A minibinder against a CYTH domain

The binder covered a stretch of β-sheet on a CYTH domain-containing protein from an Acholeplasmataceae bacterium. This surface comprised an exposed strand edge, a neighbouring hydrophobic patch, and a sheet face bearing lysines and arginines. The binder, 72 residues long, met it mainly with its first strand, its first helix and the following loop. All structures and binding effects here were computed, not measured, and may be mistaken.

Target sequence: MYQNIEIEFKSKLSFEDYQKIFAKFYLEGNLFKQTNYYFDTTSLDLLHKNIILRIREKGYNYKITLKISEGVGSLESHVIIDAAIKEKYLKEGFNTSLYFPNYNYDVVFQTSLLNHRAITPYENGVIFLDKCEYNNLIDYEVEFEHDNYELGKKIFENFLKKLDIPYTKTNRKSRRAIESMNK

Starting binder: PIVIDERGGRYFARAPGGPPAEFDEEKQDLLIMFIDWMDDDIILSPEEEEFIRELLEELEEEFEDARRRRRR

A model of the two together, with the target as the first chain:
Amino acid sequence: MYQNIEIEFKSKLSFEDYQKIFAKFYLEGNLFKQTNYYFDTTSLDLLHKNIILRIREKGYNYKITLKISEGVGSLESHVIIDAAIKEKYLKEGFNTSLYFPNYNYDVVFQTSLLNHRAITPYENGVIFLDKCEYNNLIDYEVEFEHDNYELGKKIFENFLKKLDIPYTKTNRKSRRAIESMNK
Amino acid sequence: PIVIDERGGRYFARAPGGPPAEFDEEKQDLLIMFIDWMDDDIILSPEEEEFIRELLEELEEEFEDARRRRRR
Repeated sequence: MYQNIEIEFKSKLSFEDYQKIFAKFYLEGNLFKQTNYYFDTTSLDLLHKNIILRIREKGYNYKITLKISEGVGSLESHVIIDAAIKEKYLKEGFNTSLYFPNYNYDVVFQTSLLNHRAITPYENGVIFLDKCEYNNLIDYEVEFEHDNYELGKKIFENFLKKLDIPYTKTNRKSRRAIESMNK
Repeated sequence: PIVIDERGGRYFARAPGGPPAEFDEEKQDLLIMFIDWMDDDIILSPEEEEFIRELLEELEEEFEDARRRRRR
């Protein structure tokens, strides 16, 4: 069953504001871990085109995601894989045309991001609270997904306002992780 | 591996390098459930997770059986 395209709003958080949200929604028992393994060419061609290619590890499950954001819409492709294939690709890389005929890139593993995530329903949408660890850095963010752009934007702005949290723009996780490697 | 393309909220499954597979509605719903779970859009119990994984293995076998028939 298909639904409307979900729209995402997000803000960077200080540790203090992360703790505010965590406490307000009683999220201690709802944390789980996931690891994103980011892939790109050695010259970072995908990053420059705003294309995300990752393997997500959640529990004992692994999925490649190719995500392309375009002004008219976004394309996502998913490849369900196992641990053996994940290990092979982390070690050897792969060519994207194996799965995605219109995209021919020789990609290699770049870096990983460990995300401690909590999820809670909110105002007919979903809030995601993230503590991200990558390249010896830690940052925090909140994301809100909703199926209506105008309403979702208002809900998210009000959510931040009610908790006295300033909106702070941040890059997507993949960009933050990959760009921090050059430091 | 099973490739799943998503466009405008619609999902299309295939083997790598193969044509889109035709599935009944139940199998499509299971693929969507797994993708949504991996993307944190829904929550599954460990039992539900294992059940869906077993069905994905069956689906991959269906892709392989179809390929063998075409090679005959």

Each round was compared with the working design, the best obtained up to that point. Substitutions always refer to the binder.

1. I2L altered a first-strand residue whose backbone hydrogen-bonded to target I80. Predicted affinity was essentially unchanged, and the starting sequence remained the working design. L2 only grazed target H78, V79 and I80, while binder D39 gained a salt bridge to target R54; these changes may have offset each other.

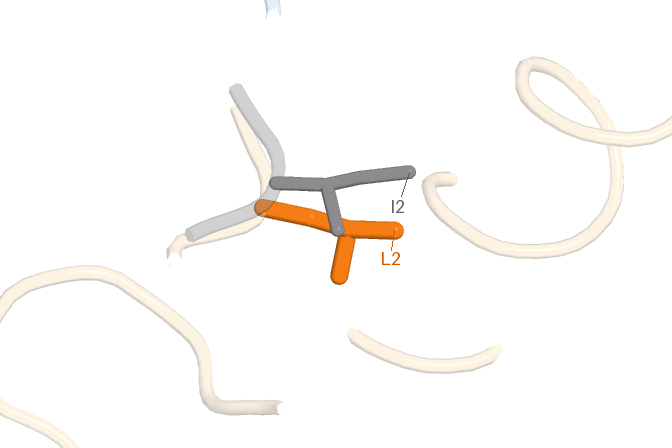
The I2L site, with no target residue near enough to draw; close-ups show old side chains in gray, new ones in orange and target residues in blue. Dashes in these pictures mark polar contacts in a single prediction; the text goes by what most predictions agree on, which may be fewer bonds.

2. E6W+R14K+E49N replaced three polar contacts. E6 had paired through its backbone with target E76, despite their like charges, R14 had hydrogen-bonded to the backbone of target Y99, and E49 to target N61. The variant ranked lower and was dropped. W6 merely brushed target M1, K14 and N49 found no stable partner, and binder I4 lost its backbone bond to target H78. Weaker strand pairing may have contributed, though no single substitution could be blamed.

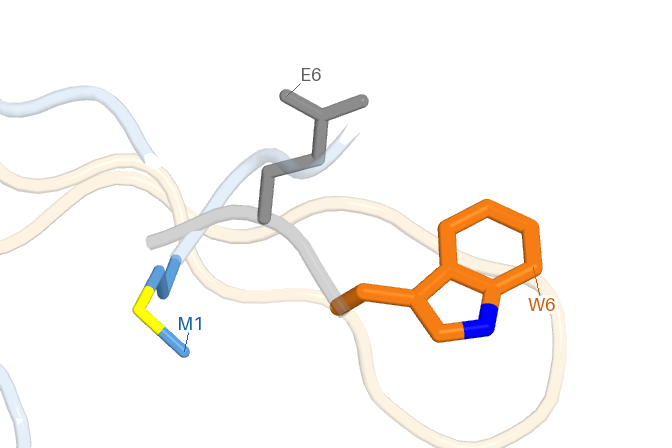
E6W near target M1, with the old binder laid onto the new pose.

3. In P1Y+I4Q+E49S, the outgoing P1 had rested on target I85 and Y99, I4 had bonded to the H78 backbone and lain against I80, and E49 had bonded to N61. The predicted effect was strongly negative. No reliable binding mode emerged, so contacts could not explain the result, although a bulky ring at position 1 or a polar amide at position 4 might have disturbed the hydrophobic fit.

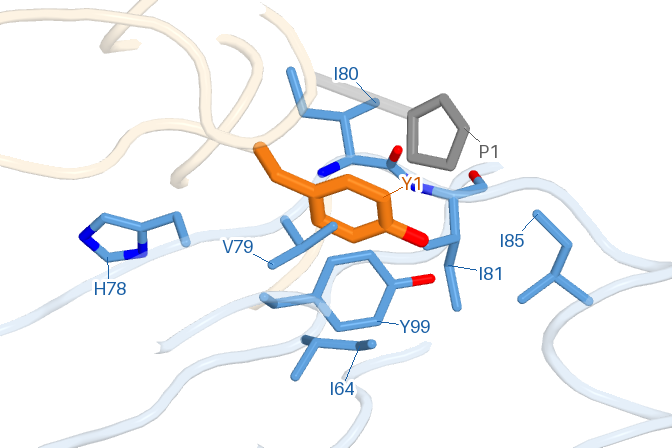
P1Y near target V79, I85 and Y99, with the variant laid onto the earlier design's pose.

4. D39R reversed the charge of a first-helix residue that formed a salt bridge with target K63 and lay near target E76. Predicted affinity decreased sharply, and the binder could not be placed with confidence. Repulsion from target K63 and R56 probably outweighed any attraction to E76.

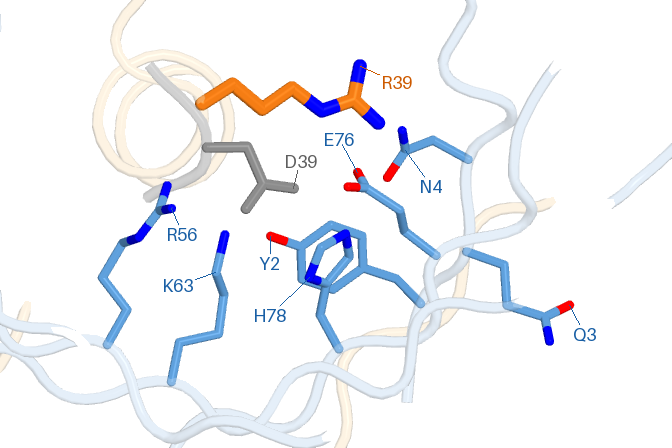
D39R with target residues including R56, K63 and E76.

5. I35L+W37A changed two residues of the same helix. I35 had lain against target K63 and H78, while W37 had covered K58 and N61 and made a backbone hydrogen bond to K58. The pair underperformed in silico. L35 touched H78 and I80 and bonded to K63 through its backbone, but A37 kept only the backbone bond, and binder M38 lost contact with target R56 and K58. Alanine may have been too small to support this region, though it was not tested alone.

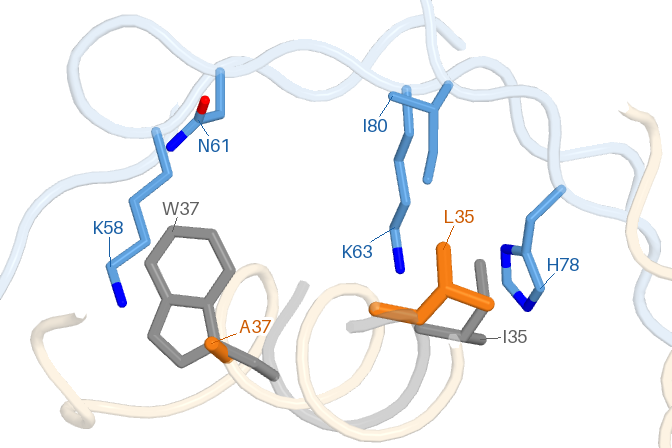
I35L+W37A with target K58, N61, K63, H78 and I80.

6. R14E+F34I removed the arginine that bonded to the target Y99 backbone and the ring that lay across target N61 and I80. This variant ranked far lower, with no dependable model of the complex. Glutamate cannot donate arginine's hydrogen bond, and isoleucine has less reach than phenylalanine; either could have been responsible.

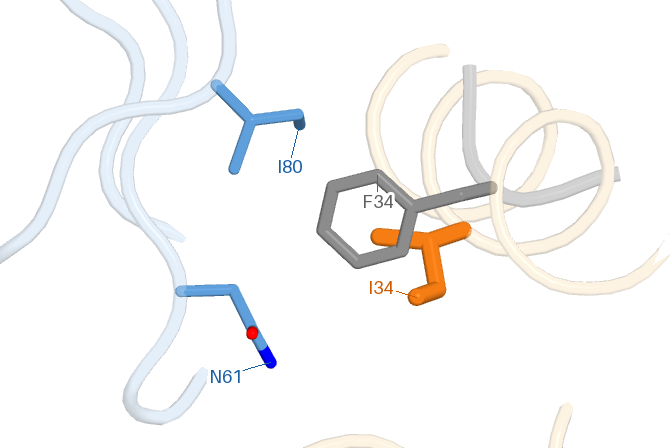
F34I beside target N61 and I80.

7. I35R put a long, charged side chain where isoleucine had met target K63 and H78. The predicted effect was negative. The binder shifted, R35 lay against target Y2 instead, and the first strand lost its backbone bonds to target H78 and I80. A positive charge beside K63 was probably hard to accommodate.

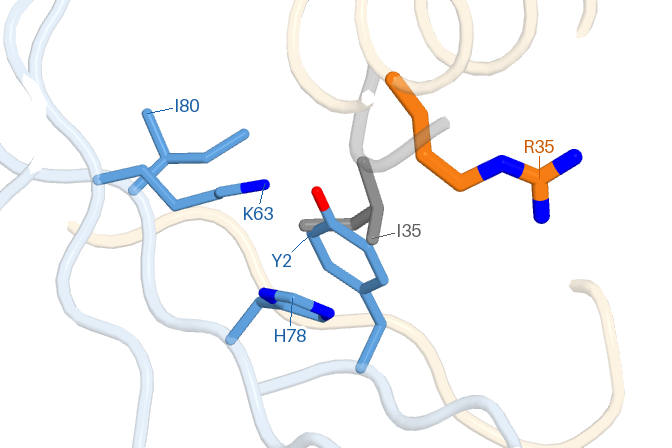
I35R with target Y2, K63, H78 and I80.

8. D5A+W37Y+R53F involved D5, hydrogen-bonded to target S77, W37, lying over K58 and N61, and R53, at the fringe of N61. The variant ranked level with the working design and was not adopted. Y37 preserved the K58 contacts, A5 and F53 made only glancing ones, and binder R14 lost its bond to target Y99. None of the three original side chains appeared indispensable.

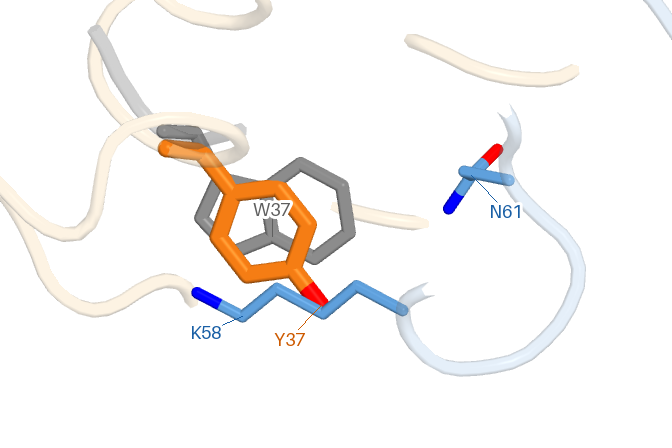
W37Y beside target K58 and N61.

9. L31E+D40S combined a peripheral position with a heavily engaged one. L31 had just reached target I80, whereas D40, in the loop, had formed salt bridges with target R56, K58 and R117, hydrogen-bonded to Q34 and touched F32 and I119. The variant underperformed badly in silico and gave no trustworthy pose. A new charge near hydrophobic I80, a poor fit of serine in the loop, or both could have been the cause.

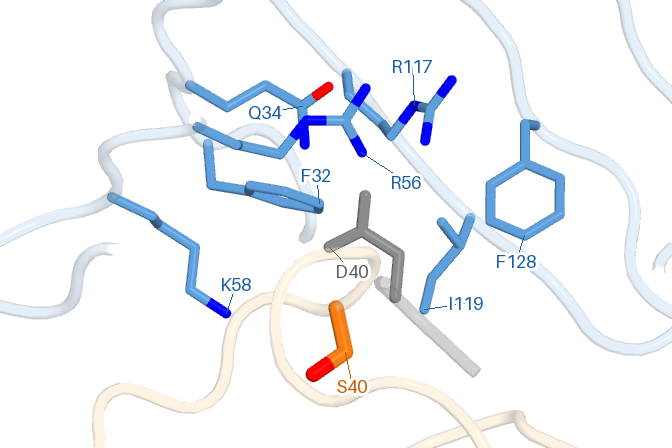
D40S among target residues including Q34, R56, K58 and R117.

10. D40G removed that aspartate side chain, with all its salt bridges, and changed nothing else. Predicted affinity increased, and the variant became the working design. G40 made a backbone hydrogen bond to target R117, and binder D39 took over from M38 at target R56, adding a salt bridge. Glycine may have let the loop settle while sparing the cost of burying a charge. Loss of the D40 salt bridges was therefore unlikely to explain round 9 by itself.

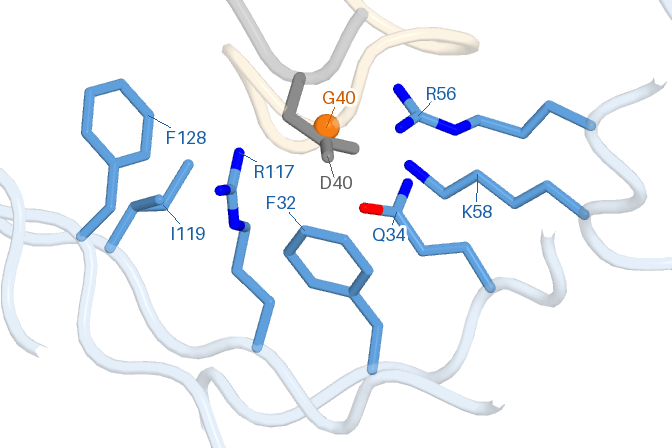
D40G with target residues including F32, R56, K58 and R117.

11. I4F+D39S altered I4, which contacted target H78 and I80, and D39, now bridging target R56 and K63. The result was a large decrease in predicted affinity, and the pair was discarded. F4 kept the strand pairing and lay against both H78 and I80, while S39 retained only a backbone bond to R56. Together with round 4, this suggested that position 39 needed its negative charge, although a cost from F4 could not be excluded.

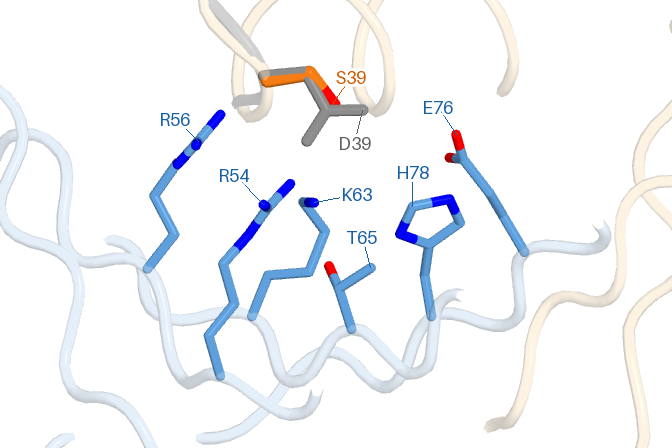
D39S with target residues including R54, R56 and K63.

12. I2L+F23L+W37L introduced leucines in place of I2, paired with and resting on target I80, F23, which had no lasting target contact, and W37, over target K58 and N61. The combination outperformed the working design in silico and replaced it. L2 kept the backbone bond, L23 stayed off the target, and L37 made only light contact. Binder M38 regained target R56 and F34 reached K63, although D39 and G40 each lost a backbone bond. The helix may have seated better, but the gain could not be assigned to one leucine.

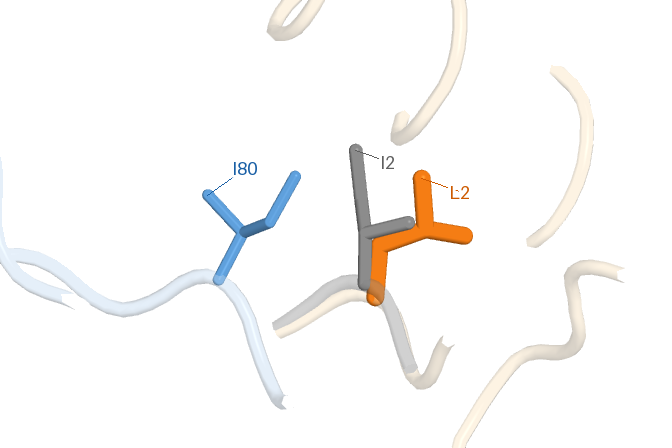
I2L beside target I80.

13. L56H changed a second-helix residue that rested on target I80. It ranked lower and was not kept. H56 still touched I80, but binder L2 lost its backbone bond there, and P1 and V3 lost contact with target I85 and Y99, respectively. The more polar ring probably unsettled the hydrophobic cluster holding the first strand.

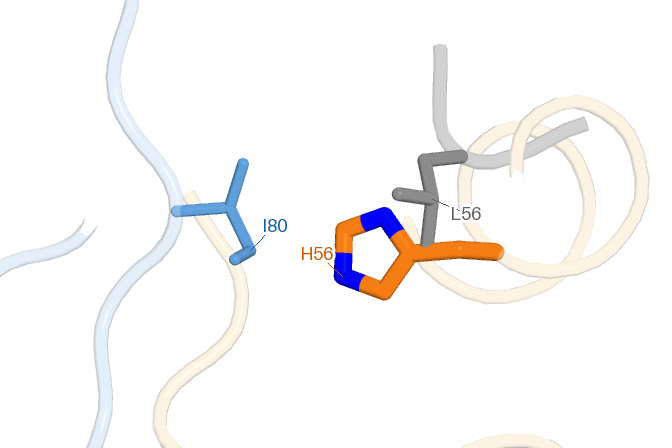
L56H beside target I80.

14. D41K+I43Q modified the loop. D41 had touched target F128 and sat near the like-charged target E6 and E145, while I43 had lain against target N30, F32 and I119. The predicted effect was positive, and both substitutions were carried forward. K41 formed a salt bridge with E145, Q43 made no persistent contact, and binder D39 lost its bridge to target K63. Turning repulsion into attraction was the likeliest explanation, though D41K was not isolated.

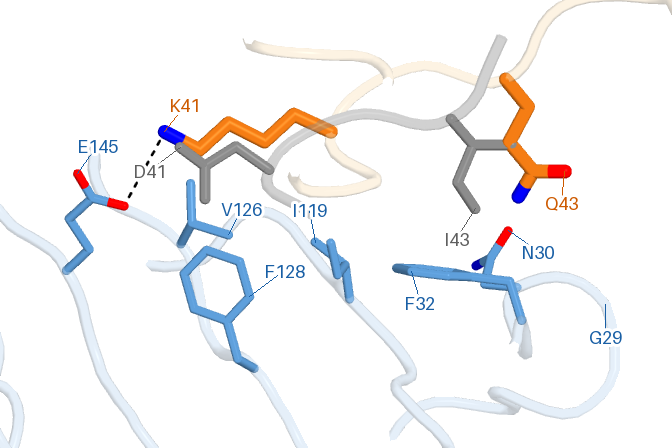
D41K+I43Q with target residues including F32, I119, F128 and E145.

15. I35L was tried alone, at the position touching target K63 and H78. Its predicted effect was neutral, so the working design stood. L35 kept H78 but not K63, and the two isomers seemed about equally suitable. In hindsight, this pointed towards W37A in round 5, albeit in a different background.

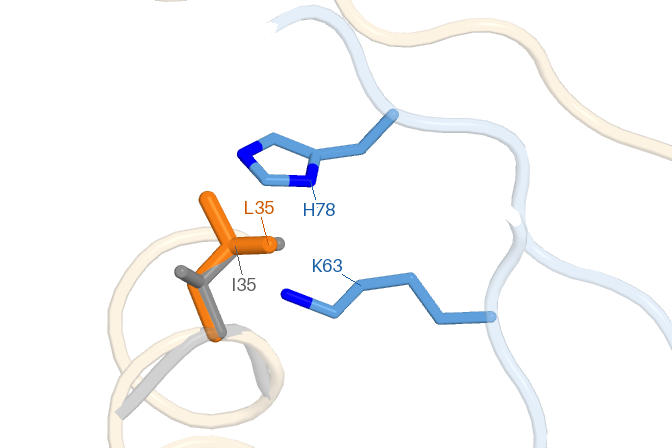
I35L beside target K63 and H78.

16. L31V+I35L repeated that substitution while shortening L31, which had only skimmed target I80. The pair ranked higher and was adopted. V31 had no regular target contact, and L35 touched both K63 and H78. Since I35L alone had been neutral, the gain probably came from L31V or from the combination, perhaps because valine left the helix more room.

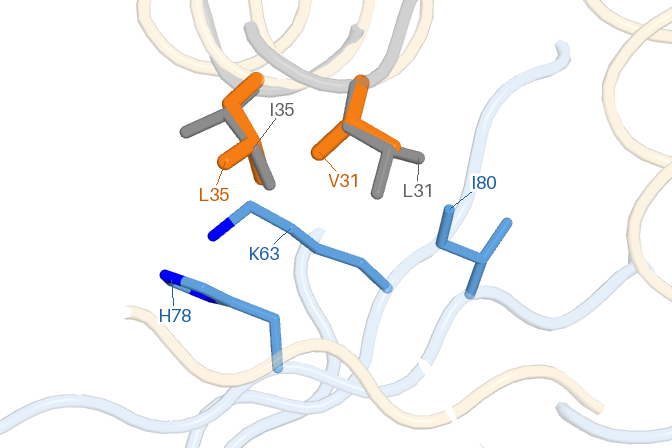
L31V+I35L with target K63, H78 and I80.

The round 16 design was the best overall. It carried I2L+F23L+L31V+I35L+W37L+D40G+D41K+I43Q, ranked far higher than the start and had a confidently predicted interface.

Final binder: PLVIDERGGRYFARAPGGPPAELDEEKQDLVIMFLDLMDGKIQLSPEEEEFIRELLEELEEEFEDARRRRRR

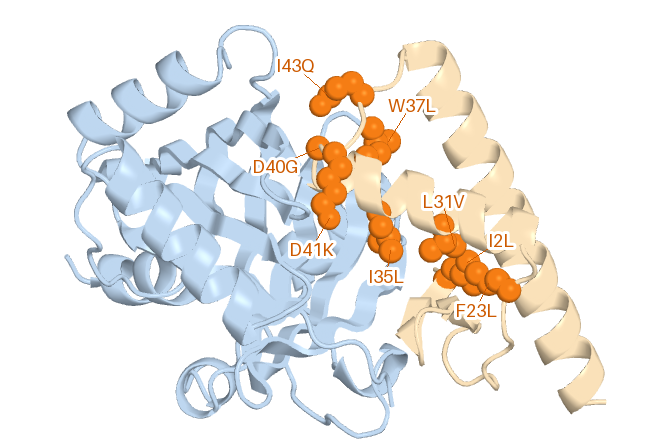
The final complex, with the target in pale blue, the binder in pale orange and side chains differing from the start as orange spheres.

Overall, the predictions favored a binder that paired with the target's strand edge and surrounded it with nonpolar side chains. The backbones of binder positions 2 and 4 bonded to target I80 and H78, while P1, V3 and P16 covered the patch around Y99, and I4, F34 and L56 enclosed I80. Along the helix, an aliphatic residue suited position 35, over target K63 and H78, and M38 lay between R56, K58, N61 and K63. Beyond it, the models favored an acid at 39 facing target R56, glycine at 40, and probably a base at 41 facing E145. Position 37 accepted tyrosine or leucine, and valine at 31 accompanied a gain.

The predictions argued against arginine at 35 or 39 and histidine at 56. Less certainly, because the substitutions came in groups, they disfavored polar residues at 4 or 31, alanine at 37, serine at 39 and replacement of F34. The target's basic face did not reward every acid offered to it: the aspartate at 40, for all its salt bridges, ranked below a residue with no side chain.